The target is a Nocardia protein containing an Activator of Hsp90 ATPase homologue 1/2-like C-terminal domain, and the sequence here may represent just one domain. Its binding site spans several β-strands and neighbouring loops, where exposed hydrophobic side chains lie among polar and charged ones.

Target sequence: MATTRIGTHINAPRSTVYRLLLDGDAVGAWMVPDGMTSEVHRFEPVEGGSFSITITYDASTDAGDTDLQHDAYFGTFRSLVPDEQVVEVLEFVTVRPEMTGAQSVTFTLTDVDGGTLLDVLHEGVPPGLGLADNEGTWQIALTKLASLAERGTID

Starting sequence of the 92-residue helical minibinder: SLSKEEREILLQELAELVTKHYLGIRERNPEFFASAKTEKELDEMIEFNGVALIFSRYEVDPKFSEVIREIKANPAIYQQAMERIKRLVKQQ

All structures and binding effects here, however plausible, are computed rather than measured.

At the start, binder Phe32 in helix 2 and Phe48 in helix 3 lie against the strands around target Phe74. Binder Ala52 and Leu53 cover target Val93, while binder Arg28 and Asn29 make polar contacts with target Glu91. Each trial makes its substitutions in the binder, working from the best design so far.

Trial 1 makes p.Asn49Phe in helix 3. In this variant, the predicted bond with the target is stronger than in the starting design. Asparagine touches only target Val93, whereas phenylalanine reaches both Val93 and Phe74. Covering these hydrophobic neighbours with a ring probably outweighs two losses elsewhere: binder Phe33 leaves target Phe74, and binder Lys72 loses its salt bridge to target Asp67. The substitution is carried forward.

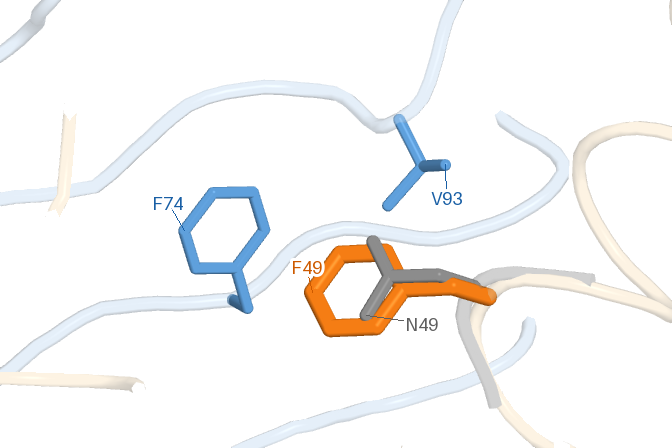
The p.Asn49Phe substitution beside target Phe74 and Val93, with the old side chain gray, the new one orange and target residues blue. These views use one predicted model apiece and draw its polar contacts as dashes; the discussion ignores those that don't recur across predictions.

Trial 2 combines p.Ser35Phe in helix 2 with p.Phe48Leu. With both in place, the binder is predicted to underperform the best design so far. Binder position 35 trades hydrogen bonds to target Arg42 and Ser50 for simple packing against Arg42. Binder Phe48 spreads across target residues including His41, Ser52, Ile53, Ala72 and Val93, but the smaller leucine retains only His41. Either loss could be responsible, and neither substitution is kept.

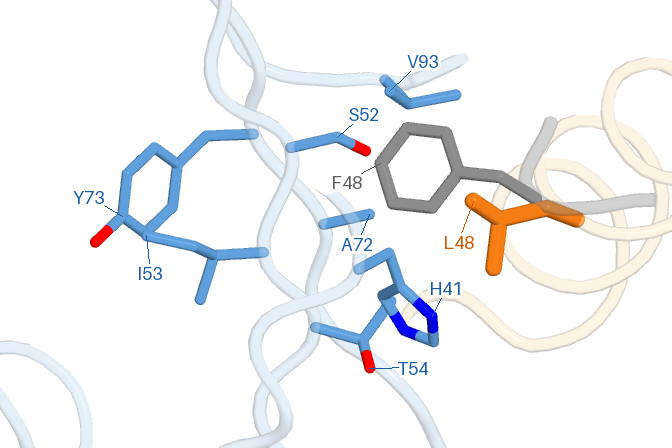
The p.Phe48Leu substitution among target residues including His41, Ser52, Ala72 and Val93.

Trial 3 pairs p.Phe32Asp with p.Ala36Glu in the loop after helix 2. Predicted binding is severely impaired, and the pair is discarded. Binder Phe32 had covered target Ser50, Phe74 and Gly75, while binder Ala36 only grazed target Arg42. The variant cannot be placed reliably, so its contacts are unknown. Burying a carboxylate where a ring sat would plausibly be costly, though the two effects are not separated.

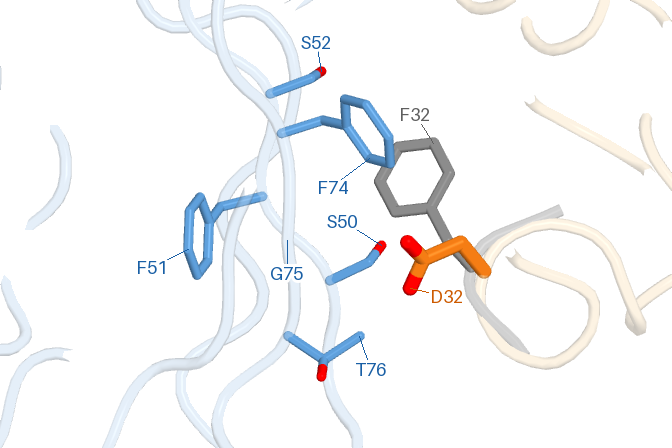
The p.Phe32Asp substitution, laid onto the earlier pose, near target Ser50, Phe74 and Gly75.

Trial 4 makes p.Ile25His in helix 1. In this variant, modelled binding is stronger than in the best design so far. Histidine preserves isoleucine's contact with target Phe74 and adds packing and a hydrogen bond to target Glu91. A polar ring seems suited to this boundary between aromatic and acidic surface. Binder Phe32 also gains target Ser52, and binder Phe33 returns to target Phe74. The substitution is retained.

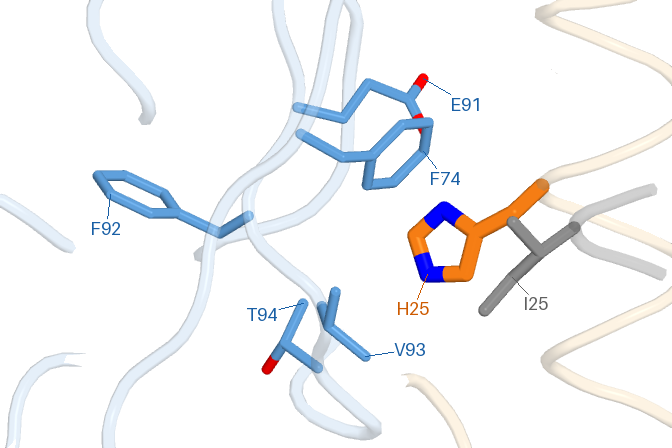
The p.Ile25His substitution beside target Phe74, Glu91 and Val93.

Trial 5 introduces p.Arg28His and p.Asn29Gln, where helix 1 runs into a loop. With these in place, the binder is expected to match the best design so far. Histidine gives up arginine's salt bridge to target Glu91. Glutamine keeps asparagine's contact with target Phe74 and its hydrogen bond to Glu91, and adds packing against that glutamate. The changes may offset each other, or both may matter little. Neither is adopted.

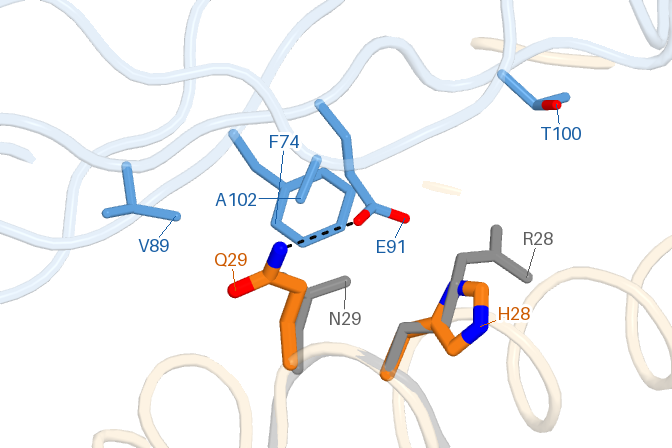
The p.Arg28His and p.Asn29Gln substitutions near target Phe74 and Glu91.

Trial 6 combines p.Phe32Lys with p.Phe48Leu. In terms of computed binding, the variant is greatly impaired. Both rings that lay across the target's strands are gone, and no dependable bound arrangement emerges. A flexible, charged lysine and a smaller leucine presumably cannot replace those broad surfaces, although their shares of the loss are unknown. Both are dropped.

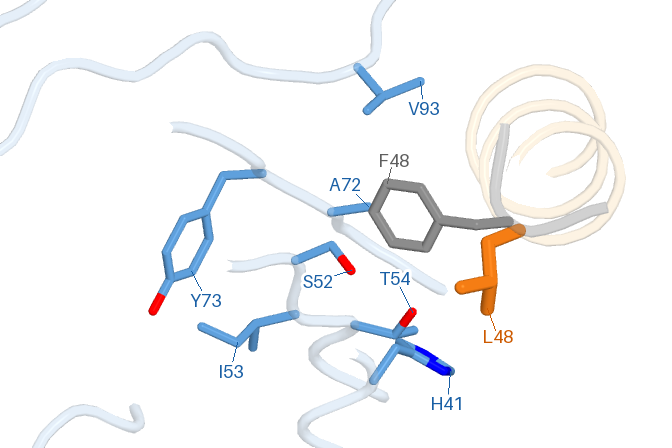
The p.Phe48Leu substitution, laid onto the earlier pose, near target His41, Ser52 and Val93.

Trial 7 pairs p.Phe32Leu with p.Val60Glu in helix 3. The predicted bond with the target is far weaker than in the best design so far. Leucine keeps target Phe74 and Gly75 but shifts from Ser50 and Ser52 towards Val89 and Leu90. Binder His25, Asn29 and Phe48 all lose target Phe74, suggesting that the interface has slipped. Binder Glu60 finds no lasting partner, where valine had brushed target Val95. Hydrophobicity alone may be insufficient at position 32, but the glutamate could also contribute. The pair is discarded.

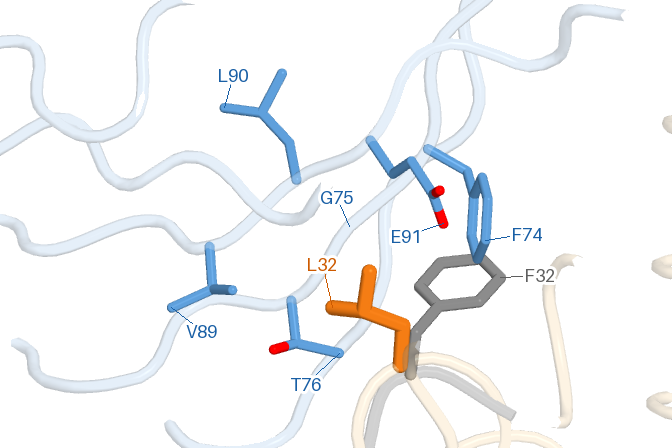
The p.Phe32Leu substitution near target Phe74, Val89 and Leu90, with the old binder laid onto the new pose.

Trial 8 makes p.Val51Lys and p.Arg57Ile, both in helix 3. With these in place, the binder is predicted to outperform the best design so far. The long lysine rests against target His70, which valine scarcely reached. Isoleucine abandons arginine's contacts with target Gln69, His70 and Asp71, including a salt bridge, and settles against target Val95. Binder Phe55 loses a backbone hydrogen bond to target His70, but binder Ser56 gains a hydrogen bond to target Thr94, and binder Phe48 reaches target Thr54. A closer fit along the target's Thr94 loop may explain the gain. Both substitutions go forward, with the credit undivided.

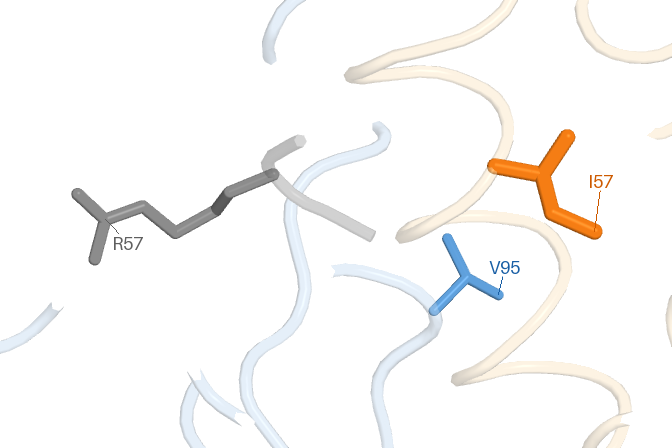
The p.Arg57Ile substitution beside target Val95, with the old binder laid onto the new pose.

Trial 9 makes p.Arg28Lys in helix 1. Predicted binding is essentially unchanged. Lysine keeps the positive charge but forms no persistent contact, so the salt bridge to target Glu91 disappears. Together with trial 5, this suggests that the bridge contributes little, as is common for ion pairs exposed to water. Arginine stays.

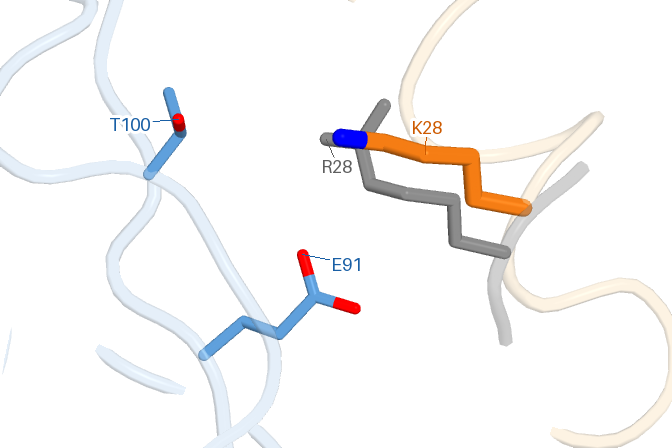
The p.Arg28Lys substitution near target Glu91 and Thr100.

Trial 10 makes p.His25Phe. In this variant, the modelled bond is about as strong as in the best design so far. By this stage binder His25 lies against target Phe74 and Val93, without its earlier hydrogen bond. Phenylalanine covers the same pair and touches target Glu91, while some packing elsewhere is lost. Either ring appears to serve, and histidine is retained.

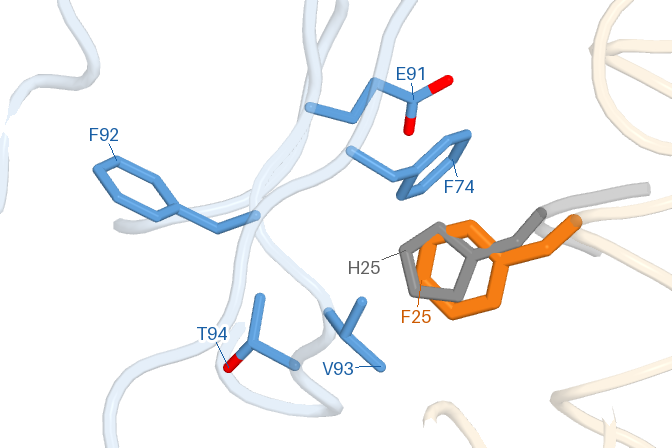
The p.His25Phe substitution beside target Phe74, Glu91 and Val93.

Trial 11 makes p.Ser35Leu. With it in place, the binder is predicted to match the best design so far. Serine's hydrogen bonds to target Arg42 and Ser50 give way to glancing contacts. Those bonds therefore seem dispensable, which points tentatively to binder position 48 as the source of the loss in trial 2. Serine stays.

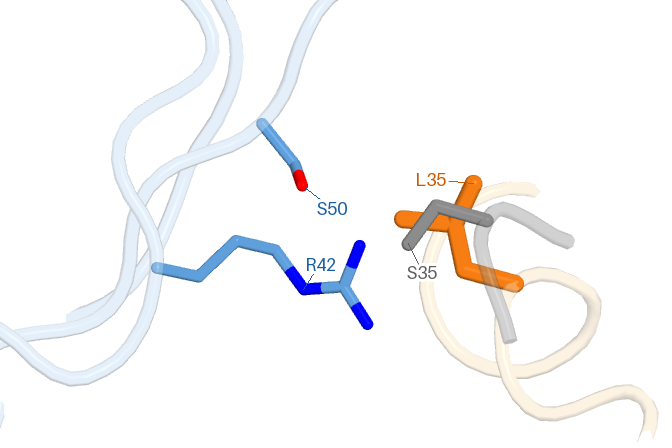
The p.Ser35Leu substitution beside target Arg42 and Ser50.

Trial 12 makes p.Ser56Ala in helix 3. Computed binding is about the same. Removing the hydroxyl eliminates hydrogen bonds to target Thr94 and the backbone of Val95, leaving only packing against that valine. These bonds may barely repay the cost of stripping water from serine, and seem unlikely to explain the gain in trial 8 alone. Alanine is not adopted.

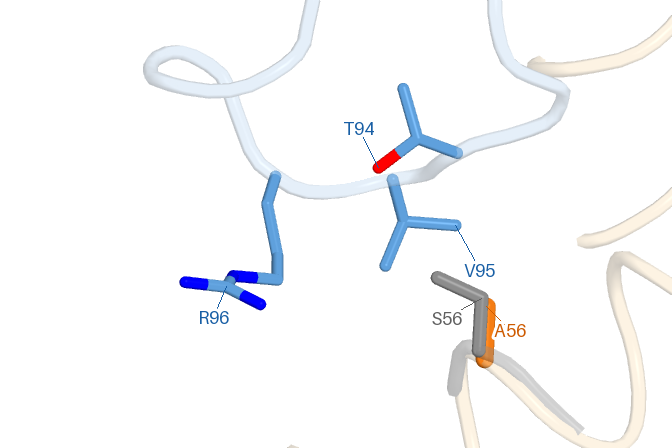
The p.Ser56Ala substitution beside target Thr94, Val95 and Arg96.

Trial 13 combines p.Met45Gln and p.Phe49Tyr in helix 3. The variant is expected to bind about as strongly as the best design so far. Glutamine meets target Phe74, whereas methionine only skimmed target Arg42. Tyrosine preserves the ring's contacts with target Phe74 and Val93 and adds a hydrogen bond to target Glu91, which loses its salt bridge with binder Arg28. Exchanging polar partners apparently brings no net benefit, and neither substitution is kept.

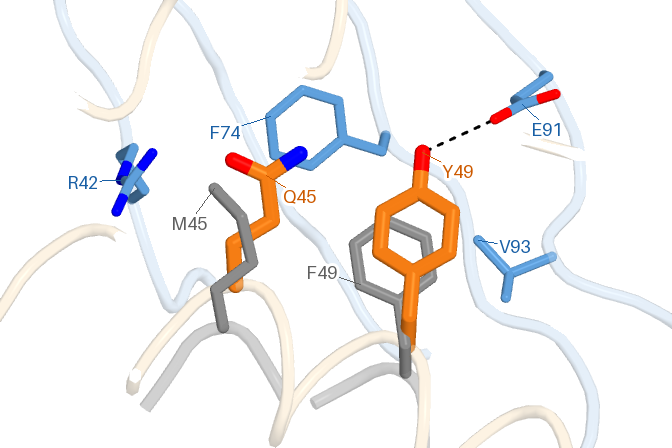
The p.Met45Gln and p.Phe49Tyr substitutions near target Arg42, Phe74, Glu91 and Val93.

Trial 14 makes p.Tyr58Lys in helix 3. With lysine in place, the binder is on a par with the best design so far in predicted binding. Tyrosine no longer has a stable target contact, while lysine forms a salt bridge to target Asp67. Competition from water may cancel the benefit of this pairing. Tyrosine remains.

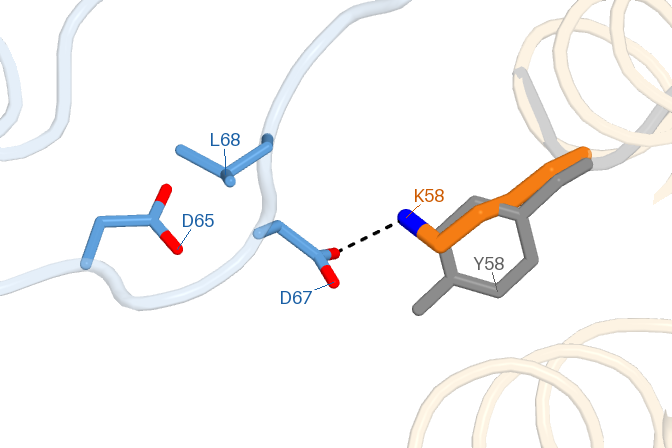
The p.Tyr58Lys substitution near target Asp65, Asp67 and Leu68.

Trial 15 makes p.Glu31His in helix 2. Modelled binding is effectively unchanged. Glutamate only brushes target Thr76, and histidine holds no consistent contact. Several contacts shift elsewhere without evident consequence, and the substitution is set aside.

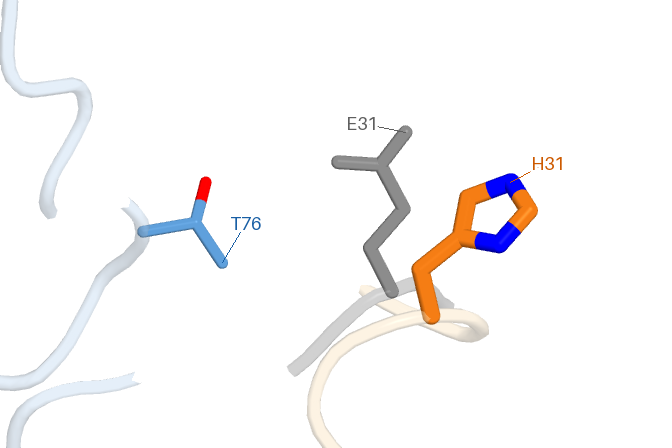
The p.Glu31His substitution near target Thr76.

Trial 16 makes p.Phe49Leu. In this variant, the predicted bond is about as strong as in the best design so far. Leucine reaches both target Phe74 and Val93, as phenylalanine and tyrosine do and the original asparagine does not. This position thus seems to need hydrophobic coverage, with aromaticity optional. Phenylalanine stays.

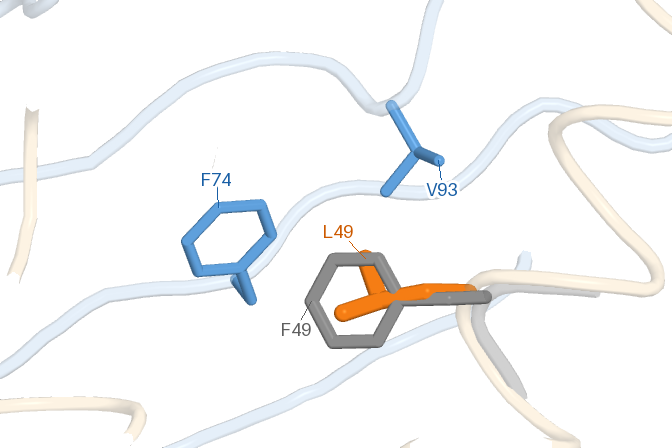
The p.Phe49Leu substitution beside target Phe74 and Val93.

Trial 17 makes p.Glu31Ser. With serine in place, the binder is expected to match the best design so far. The faint contact with target Thr76 disappears along with the negative charge. Since glutamate, histidine and serine fare alike, this position probably lies outside the working interface. Glutamate is retained.

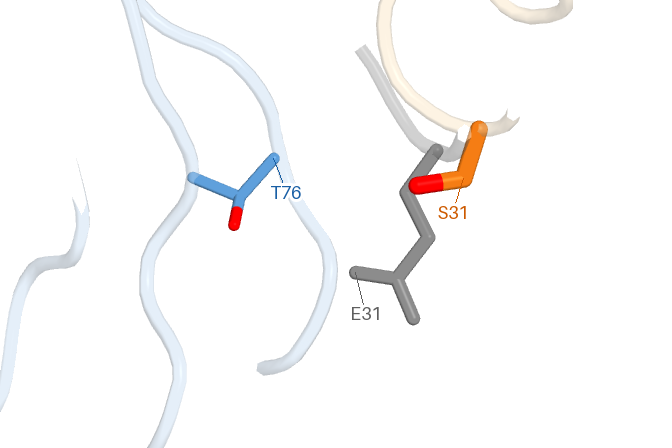
The p.Glu31Ser substitution near target Thr76.

Trial 18 makes p.Phe55Asp in helix 3. As for predicted binding, the variant is about unchanged. Phenylalanine rests against target Leu68 and His70, whereas aspartate forms a hydrogen bond with that histidine. The polar contact may compensate for the lost packing, or this ring may contribute little. The substitution is not carried forward.

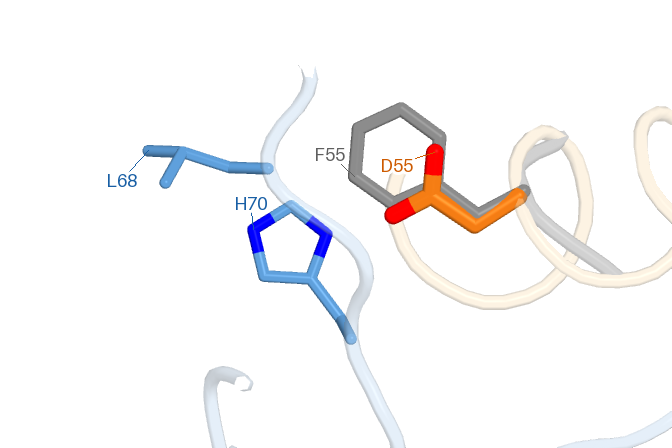
The p.Phe55Asp substitution beside target Leu68 and His70.

The best design overall comes from trial 8 and carries p.Ile25His, p.Asn49Phe, p.Val51Lys and p.Arg57Ile. Its interface is modelled with confidence, and its predicted binding is far better than that of the starting design.

Final sequence: SLSKEEREILLQELAELVTKHYLGHRERNPEFFASAKTEKELDEMIEFFGKALIFSIYEVDPKFSEVIREIKANPAIYQQAMERIKRLVKQQ

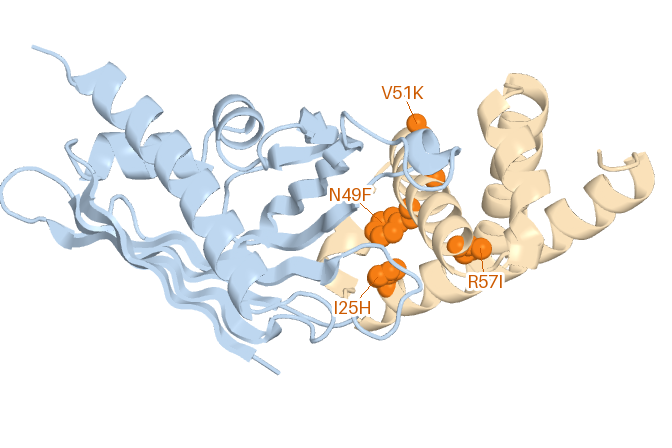
The final complex, with the target pale blue, the binder pale orange and side chains that differ from the start as orange spheres.

The predictions favor a binder that covers target Phe74, Val93 and the adjoining strands. Binder Phe32 and Phe48 appear to carry this interface, although each is replaced only alongside another substitution. Position 49 is best given a sizeable hydrophobic side chain, and position 25 a ring, either histidine or phenylalanine. Binder Lys51 and Ile57 are favored as a pair, lying against target His70 and Val95 respectively. Binder positions 28, 31, 35, 55, 56 and 58 each tolerate the single substitutions tried, and adding an isolated salt bridge or hydrogen bond there brings no predicted gain. The changes to avoid are shrinking the rings at binder positions 32 and 48 or placing a charge at position 32.